# Side-chain recognition between a minibinder and GTP pyrophosphokinase

The target was GTP pyrophosphokinase.

Target sequence: MKDSEMIELCLGIACKAHKGQIDKVGLPVILHPIHVGEMGNSTEEICVGFLHDTIEDTDMTYDKLLSLGVRKDIADSVCVLTHKKGVPYFDYIQSIIDSKDMVAIQVKINDLDHNLSRAKKYGFQKQYEKCTTALSMMGRFFPHEEGQYYPSFEYIP

Starting binder sequence: MIILRDPDGNSVLLDLSKIKSDEEFEKEFDEKMEEFFAISDYYEENKEDIKKDLFKSFYRIWKDSQQ

Structure prediction before any mutation:
């Protein structure tokens, strides 16, 4: 299957899975995974971006993704990104980092960037703070100037 | 636990498991940041900004872990 065909397949799956879901401001939820997928720099990042909330927020499953023709590596990364019930949020963020799945890591950064911009636009303060903390765990926040060193940190639950 | 590292691998460890109050968090955080800046030369010009940002992130992680 061509990369372009995989992208179209994953977009179609995401649209169907999220159909009818409405966000806090009354817009279709699907607009978020579309945006996150467009931020991707590879076929894998685009596809995983489209699908990243499907297992978490819909009745989609790993096995169903595979049966629909989604590549195994894409479906695996979607699982890495799925927040399991009962897991503290920052434990989940650290688990993505610890997975060493570079596609999942980049997609979570893209997801957090989009959520941060929406939190800022709509004044969702708790979401803003959650996103900035998660981004700093992933080494992406901190104001930076060229040549400036910034420390890293690892959270061990 | 949170491990804070510089580019050379110098590190400090903040043990969240024994912290029971915001006051204890602030005290332990301040002590570990003082220790870190004493062993790492990378941050002389921006250490106060780094400390403010790390406080926010570590505090949120600690509070989340209490749930």
């Amino acid at each position: 299957m061509k990369d372009s065909e995989m992208i179209e397949l994953c977009l179609g799956i995401a649209c169907k899975a999220h159909k009818g879901q409405i966000d806090k401001v009354g817009l279709p939820v699907i607009l978020h995974p579309i945006h996150v997928g467009e931020m991707g720099n590879s076929t894998e990042e685009i596809c995983v971006g489209f699908l990243h909330d499907t297992i978490e927020d819909t009745d989609m499953t790993y096995d169903k993704l595979l049966s629909l023709g989604v590549r195994k590596d894409i479906a695996d990364s979607v699982c890495v990104l799925t927040h399991k019930k009962g897991v503290p949020y920052f434990d989940y963020i650290q688990s993505i980092i610890d997975s060493k799945d570079m596609v999942a890591i980049q997609v979570k950064i893209n997801d957090l960037d989009h959520n941060l911009s929406r939190a800022k636009k709509y004044g969702f303060q708790k979401q803003y703070e959650k996103c900035t903390t998660a981004l700093s765990m992933m080494g992406r926040f901190f104001p930076h100037e060229e040549g400036q060193y910034y420390p890293s940190f690892e959270y061990i639950p | 636990m949170i491990i804070l590292r510089d580019p050379d691998g110098n590190s400090v460890l903040l043990d969240l498991s024994k912290i029971k109050s915001d006051e204890e968090f602030e005290k332990e955080f301040d002590e570990k940041m003082e220790e870190f800046f004493a062993i790492s030369d990378y941050y002389e010009e921006n250490k106060e900004d780094i400390k403010k940002d790390l406080f926010k992130s570590f505090y949120r992680i600690w509070k989340d872990s209490q749930q």

All structures and binding outcomes described here were predicted, not measured.

## The first strand and the second helix

The first variant changed binder residues I to V at position 2 and D to F at position 49. I2, in the first strand, rested against target F153, while D49, in the second helix, had no stable contact. The variant was predicted to be far less able to bind than the starting design, which remained the baseline. V2 still met target F153 and F49 reached target P143, so the contacts did not explain the loss.

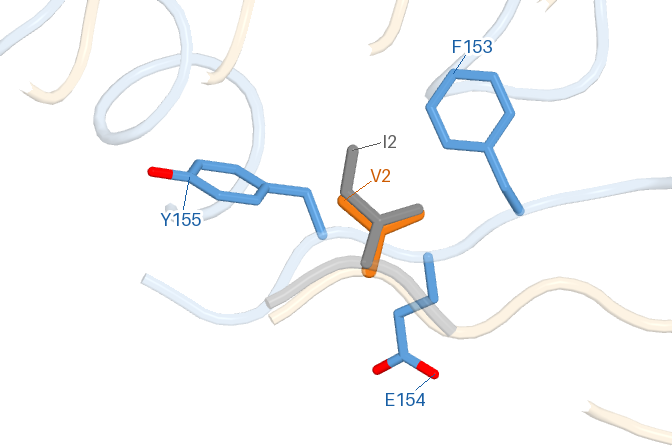
I to V at position 2 beside target F153, E154 and Y155, with the old side chain gray, the new one orange and target residues blue. In every panel, a dashed line is a polar contact in that particular model; the discussion ignores those that don't recur across predictions.

Next came R to N at position 60 and I to F at position 61, both in the second helix. R60 touched target E129, and I61 nestled among target F90, T133, M137, F153 and Y155. Against the baseline, this variant ranked far lower for predicted binding. No reliable complex emerged, possibly because the largely hydrophobic pocket could not admit a rigid ring.

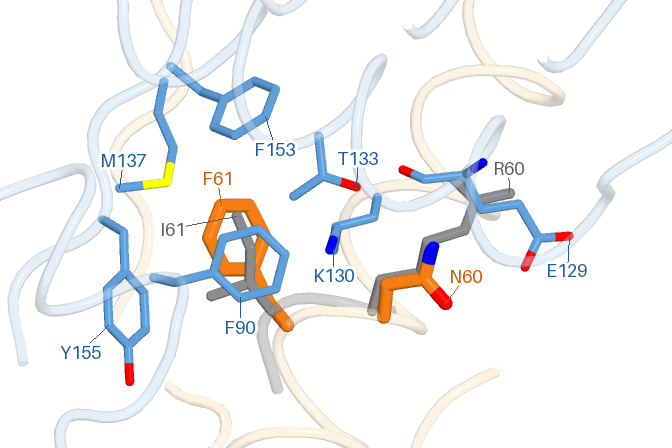
R to N at position 60 and I to F at position 61, with target F90, E129, T133, M137, F153 and Y155.

Another variant combined L to P at position 13 with D to E at position 53. L13, in the second strand, had no lasting target contact, whereas helical D53 lay against target P143. The modelled complex bound more tightly, and both mutations entered the baseline. P13 stayed out of the interface and E53 kept the same partner. Glutamate's extra methylene may have improved packing, although proline could have acted through the fold.

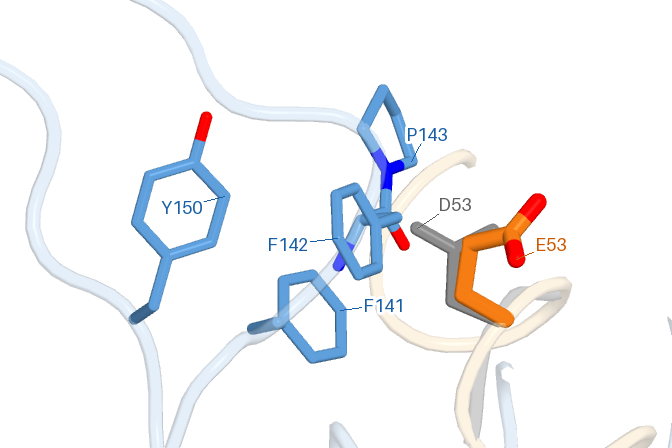
D to E at position 53, near target F141, F142, P143 and Y150.

E to I at position 53 and F to W at position 58 altered helix residues that met target P143 and F153, respectively. Introduced into the baseline, they produced a large predicted loss in binding. W58 retained its partner, but I53 only grazed target S136 and F141, and binder P7 left target Y149. Either the branched isoleucine or the larger indole may have shifted the helix.

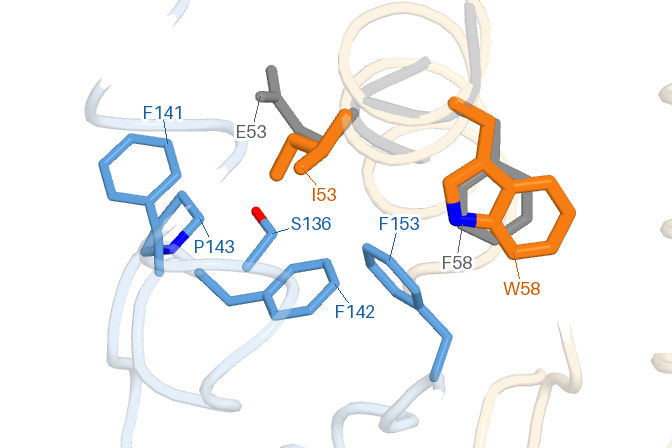
E to I at position 53 and F to W at position 58, with target S136, F141, P143 and F153.

In the first strand, I to R at position 2 accompanied I to K at position 3. I2 touched target F153, while I3 lay against target I156 and formed a backbone hydrogen bond with target E154. With these mutations, the binder was predicted to hold the target far less firmly. It could not be placed reliably, suggesting that charged side chains suited this nonpolar surface poorly.

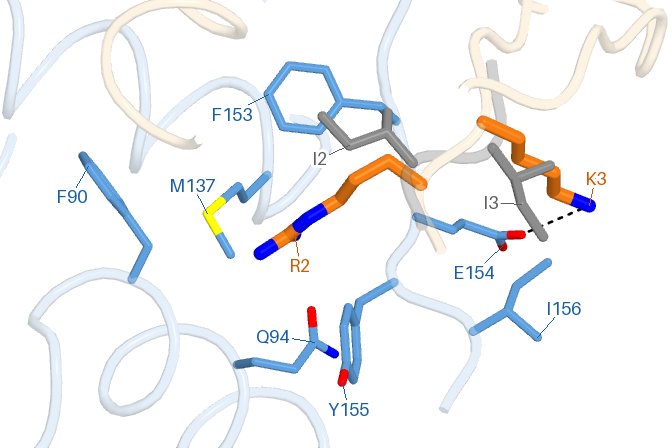
I to R at position 2 and I to K at position 3, beside target F153, E154, Y155 and I156.

M to L at position 1 was paired with F to R at position 58. M1 shared a backbone hydrogen bond with target I156, and F58 leaned on target F153. Assuming the binder acquired both, the complex was expected to be far less stable. Its arrangement was uncertain. Leucine can make the same backbone bond, so placing a charge in the aromatic contact seemed the likelier cause.

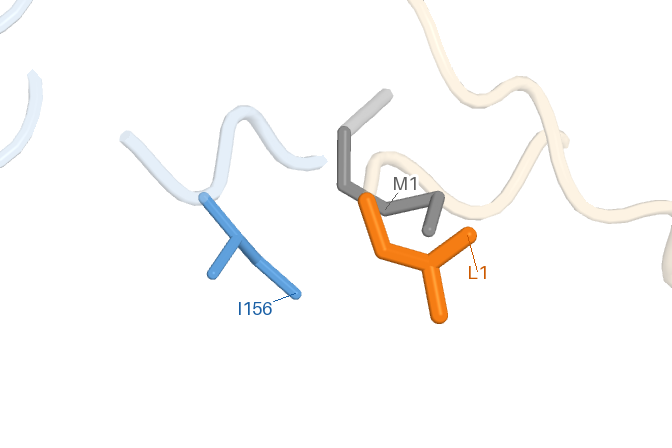
M to L at position 1 beside target I156, with the variant laid onto the earlier design's pose.

I to K at position 3 returned, now with R to Y at position 60. In the baseline, I3 engaged target E154 and I156, while R60 touched target F90 and formed a salt bridge with target E129. The mutations were predicted to leave the binder less able to bind. K3 preserved the strand contacts, hinting that arginine at position 2 had driven the earlier disruption. Y60 met target F90, E129 and K130, but perhaps lacked arginine's flexible polar reach.

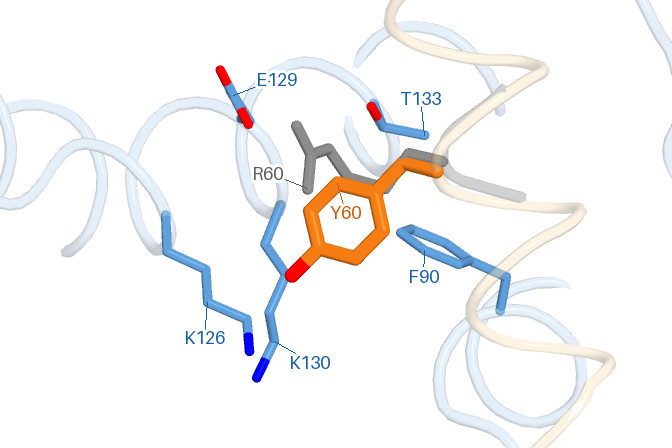
R to Y at position 60, among target F90, K126, E129, K130 and T133.

## The connecting loop and the helix face

Y to F at position 42 came with R to P at position 60. Y42, in the loop between the binder's helices, rested on target Y149, and R60 spanned target F90 and E129. Benchmarked against the baseline, the variant ranked far lower for computed binding. F42 kept its contact, but P60 retained only target F90. Proline lacks a backbone amide hydrogen and probably distorted the helix.

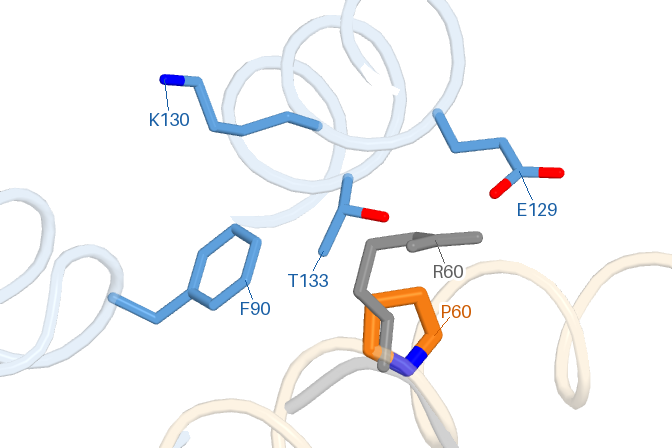
R to P at position 60, with target F90, E129, K130 and T133.

The next mutations were N to S at position 46 and S to M at position 65. Loop residue N46 hydrogen-bonded to target Q148, and S65, near the helix end, brushed target Y155. The predicted complex bound much less tightly than the baseline. M65 settled against target Y155, but S46 had no steady partner. Serine may have been too short to maintain the loop's hydrogen bond.

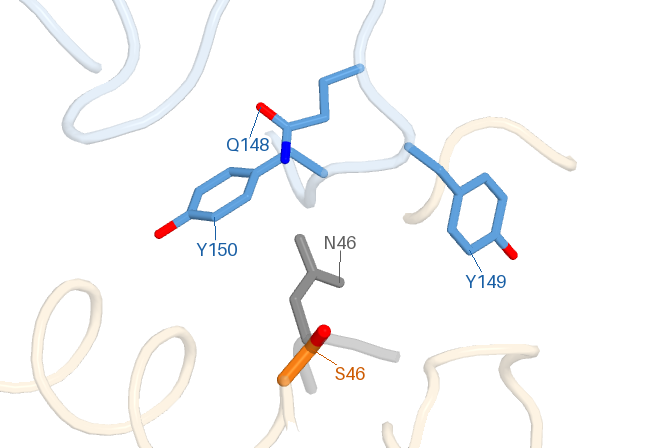
N to S at position 46, near target Q148, Y149 and Y150.

E to M at position 53 was combined with I to Y at position 61. E53 adjoined target P143, and I61 occupied the pocket lined by target F90, M137 and their neighbors. In the baseline, these mutations produced a large computed loss in binding. No dependable binding geometry was found. As with phenylalanine, a ring at position 61 may have overfilled the pocket, though neither was tested alone.

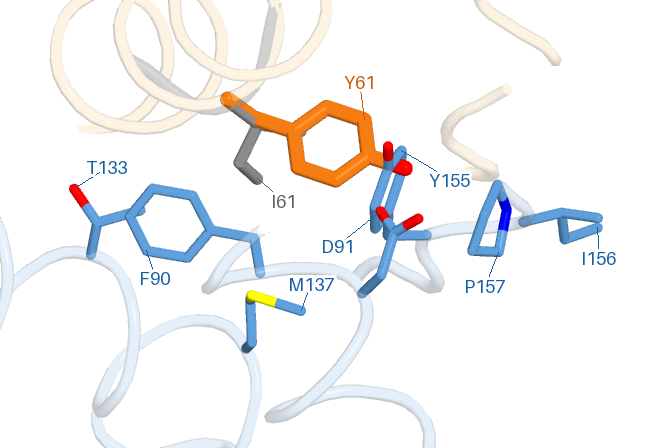
I to Y at position 61 near target F90, T133, M137 and Y155, with the variant laid onto the earlier design's pose.

## Around the target's terminal strand and adjoining loop

I to Y at position 3 was joined by L to V at position 54. I3 ran alongside target E154 and I156, and helical L54 pressed on target F153. With this pair, the modelled binder held the target much less firmly. Y3 kept the strand contacts, but V54 merely skimmed target P151, and binder E53 lost target P143. Valine appeared too short to fill leucine's place.

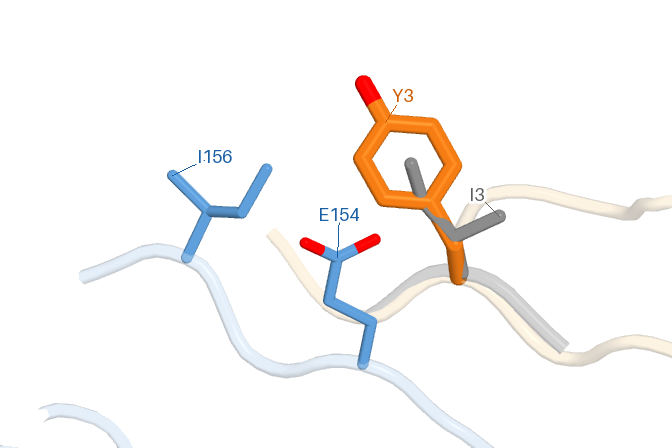
I to Y at position 3, beside target E154 and I156.

The same I to Y at position 3 was then paired with F to L at position 58, replacing a ring that touched target F153. If the binder acquired both, the complex was expected to be far less stable. Both positions kept their partners, although binder L4 lost target P151. Reduced aromatic packing was a plausible cause, but the shared tyrosine could have contributed here and in the preceding variant.

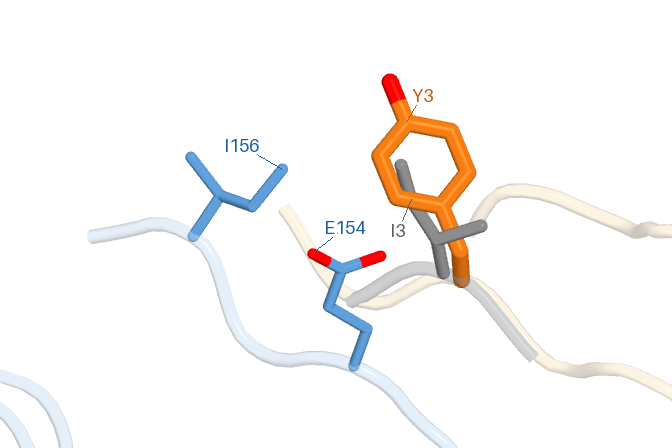
I to Y at position 3, with target E154 and I156.

I to M at position 50 and E to H at position 53 both lay in the second helix. I50 contacted target Y150 and P151, and E53 contacted target P143. The variant was predicted to be far less able to bind. M50 kept only target P151, while H53 switched to target T132 and a hydrogen bond with target S136. These new contacts apparently could not replace those on the target's loop.

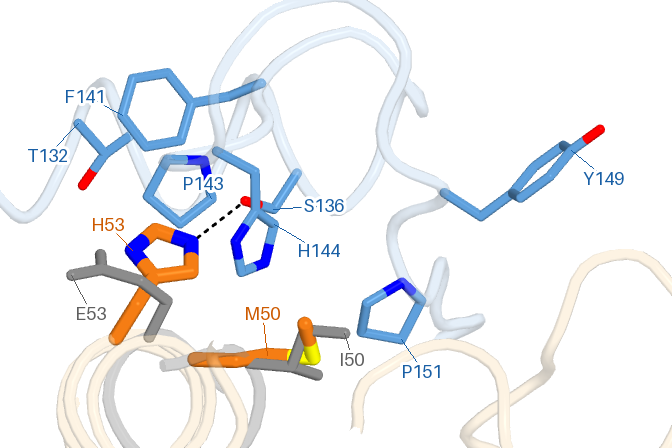
I to M at position 50 and E to H at position 53, with target T132, S136, P143 and P151.

D to E at position 22 accompanied Y to D at position 43. D22, in the first helix, had no regular target partner, whereas loop residue Y43 covered target Y149, Y150 and P151. Compared with the baseline, the variant ranked lower for predicted binding. Neither new residue made a steady contact. The likelier cause was the exchange of a broad ring for a small carboxylate that prefers water.

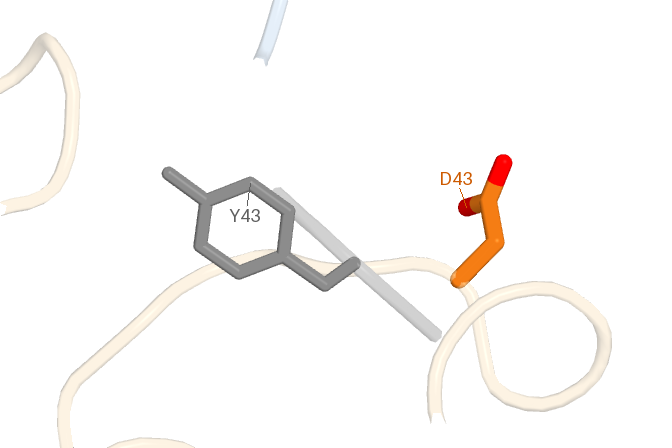
Y to D at position 43, with the old binder laid onto the new pose and no target residue close enough to draw.

L to N at position 4 and I to V at position 50 changed two neighbors of target P151, with I50 also reaching target Y150. The computed complex bound far less tightly than the baseline. N4 only brushed target S152 and F153, V50 lost target Y150, and binder P7, F36 and E53 also lost contacts. Removing nonpolar surface probably loosened the cluster around the target's proline.

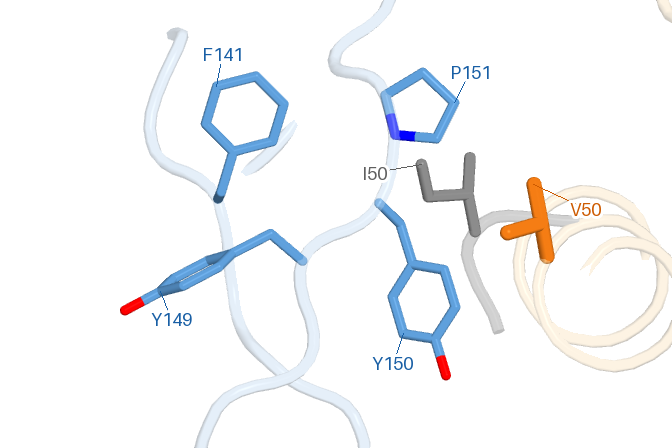
I to V at position 50, near target F141, Y149, Y150 and P151.

## The helix end and the strand's surroundings

R to T at position 60 came with D to E at position 64. R60 met target F90 and E129, while D64 touched target P88 and F90 and hydrogen-bonded to the backbone of target Y89 and F90. Introduced into the baseline, the pair produced a large predicted loss in binding. T60 touched target F90 and T133, and E64 touched only target F90, without the hydrogen bonds. Since glutamate preserved the charge, those bonds seemed to depend on aspartate's length.

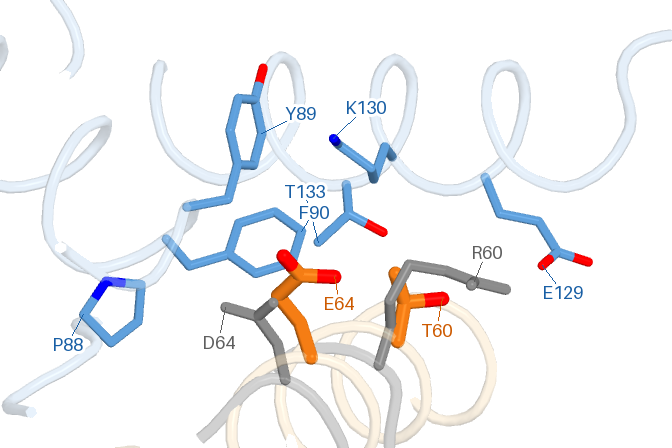
R to T at position 60 and D to E at position 64, with target P88, Y89, F90, E129 and T133.

L to F at position 4 and F to Y at position 36 enlarged two residues that met target P151 from the first strand and first helix. With both, the binder was expected to hold the target less firmly. F4 moved to target F153, which binder L54 no longer touched, and Y36 made no stable contact. The added bulk and hydroxyl may have disturbed a closely fitted cluster.

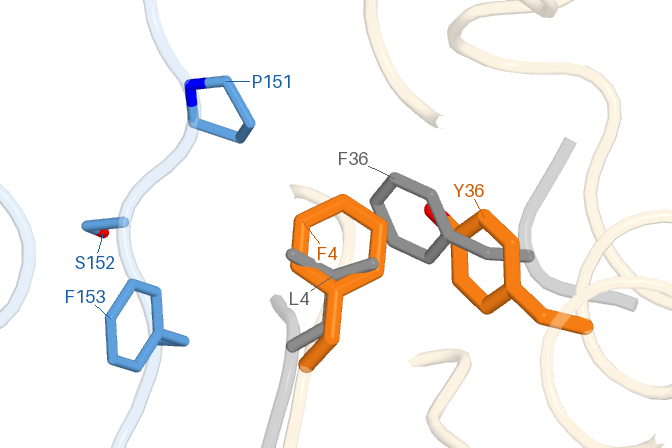
L to F at position 4 and F to Y at position 36, beside target P151, S152 and F153.

R to A at position 60 and D to I at position 64 replaced the residues that bonded to target E129 and to the backbone of target Y89 and F90. Assuming both mutations, the complex was predicted to be far less stable. No trustworthy placement emerged. Neither new side chain could form hydrogen bonds, which probably left the helix end unanchored.

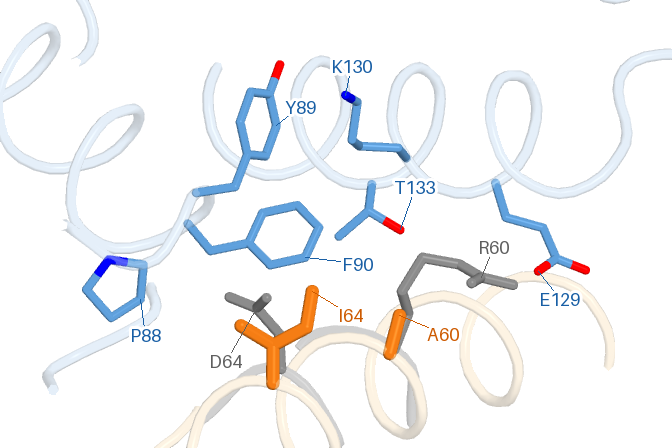
R to A at position 60 and D to I at position 64, with target P88, Y89, F90 and E129.

R to H at position 5 was paired with S to N at position 57. Strand residue R5 made a backbone hydrogen bond with target S152 and a salt bridge with target E154, while helical S57 touched target T133. The mutations were predicted to leave the binder better able to bind, and both were kept. H5 preserved the backbone bond and hydrogen-bonded to target E154. N57 and binder R60 each gained a hydrogen bond to target T133, as R60 gave up its salt bridge. This small network may have outweighed the lost charge pairs, though neither mutation was isolated.

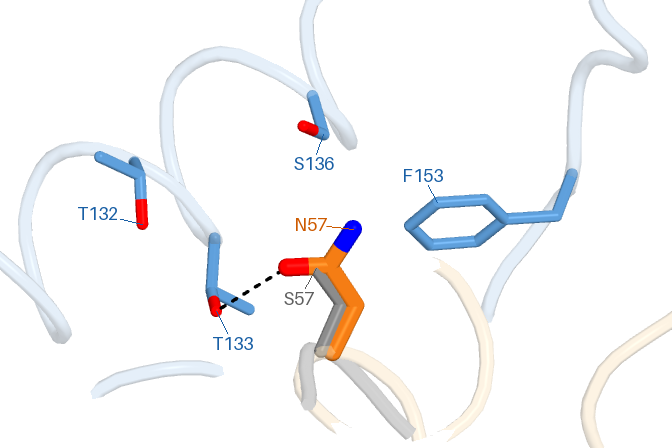
S to N at position 57, near target T132, T133, S136 and F153.

## The interface as a whole

That last variant was the best design, with a confidently modelled interface and predicted binding far better than at the start. It carried R to H at position 5, L to P at position 13, D to E at position 53 and S to N at position 57.

Final binder sequence: MIILHDPDGNSVPLDLSKIKSDEEFEKEFDEKMEEFFAISDYYEENKEDIKKELFKNFYRIWKDSQQ

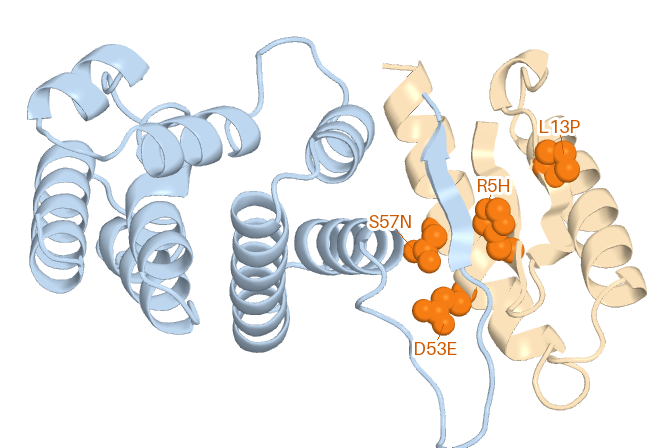
The final complex, with the target pale blue, the binder pale orange and side chains that differ from the start as orange spheres.

Because mutations came in pairs, preferences at single positions remained inferences. The predictions favored a binder strand pairing with the target's backbone through positions 1, 3 and 5, with isoleucine at position 3. They favored nonpolar side chains of closely matched size: binder I2, L54 and F58 on target F153, binder L4, F36, Y43 and I50 around target P151, and binder I61 in the pocket beside target F90 and M137. The favored polar residues were binder H5 at target E154, binder N46 at target Q148, binder E53 at target P143, binder N57 and R60 at target T133, and a short aspartate at position 64 against the target's backbone.

The predictions argued against charges at binder positions 2, 43 and 58, rings at position 61, replacing R60 or D64, and resizing the hydrophobic residues, even by a single carbon.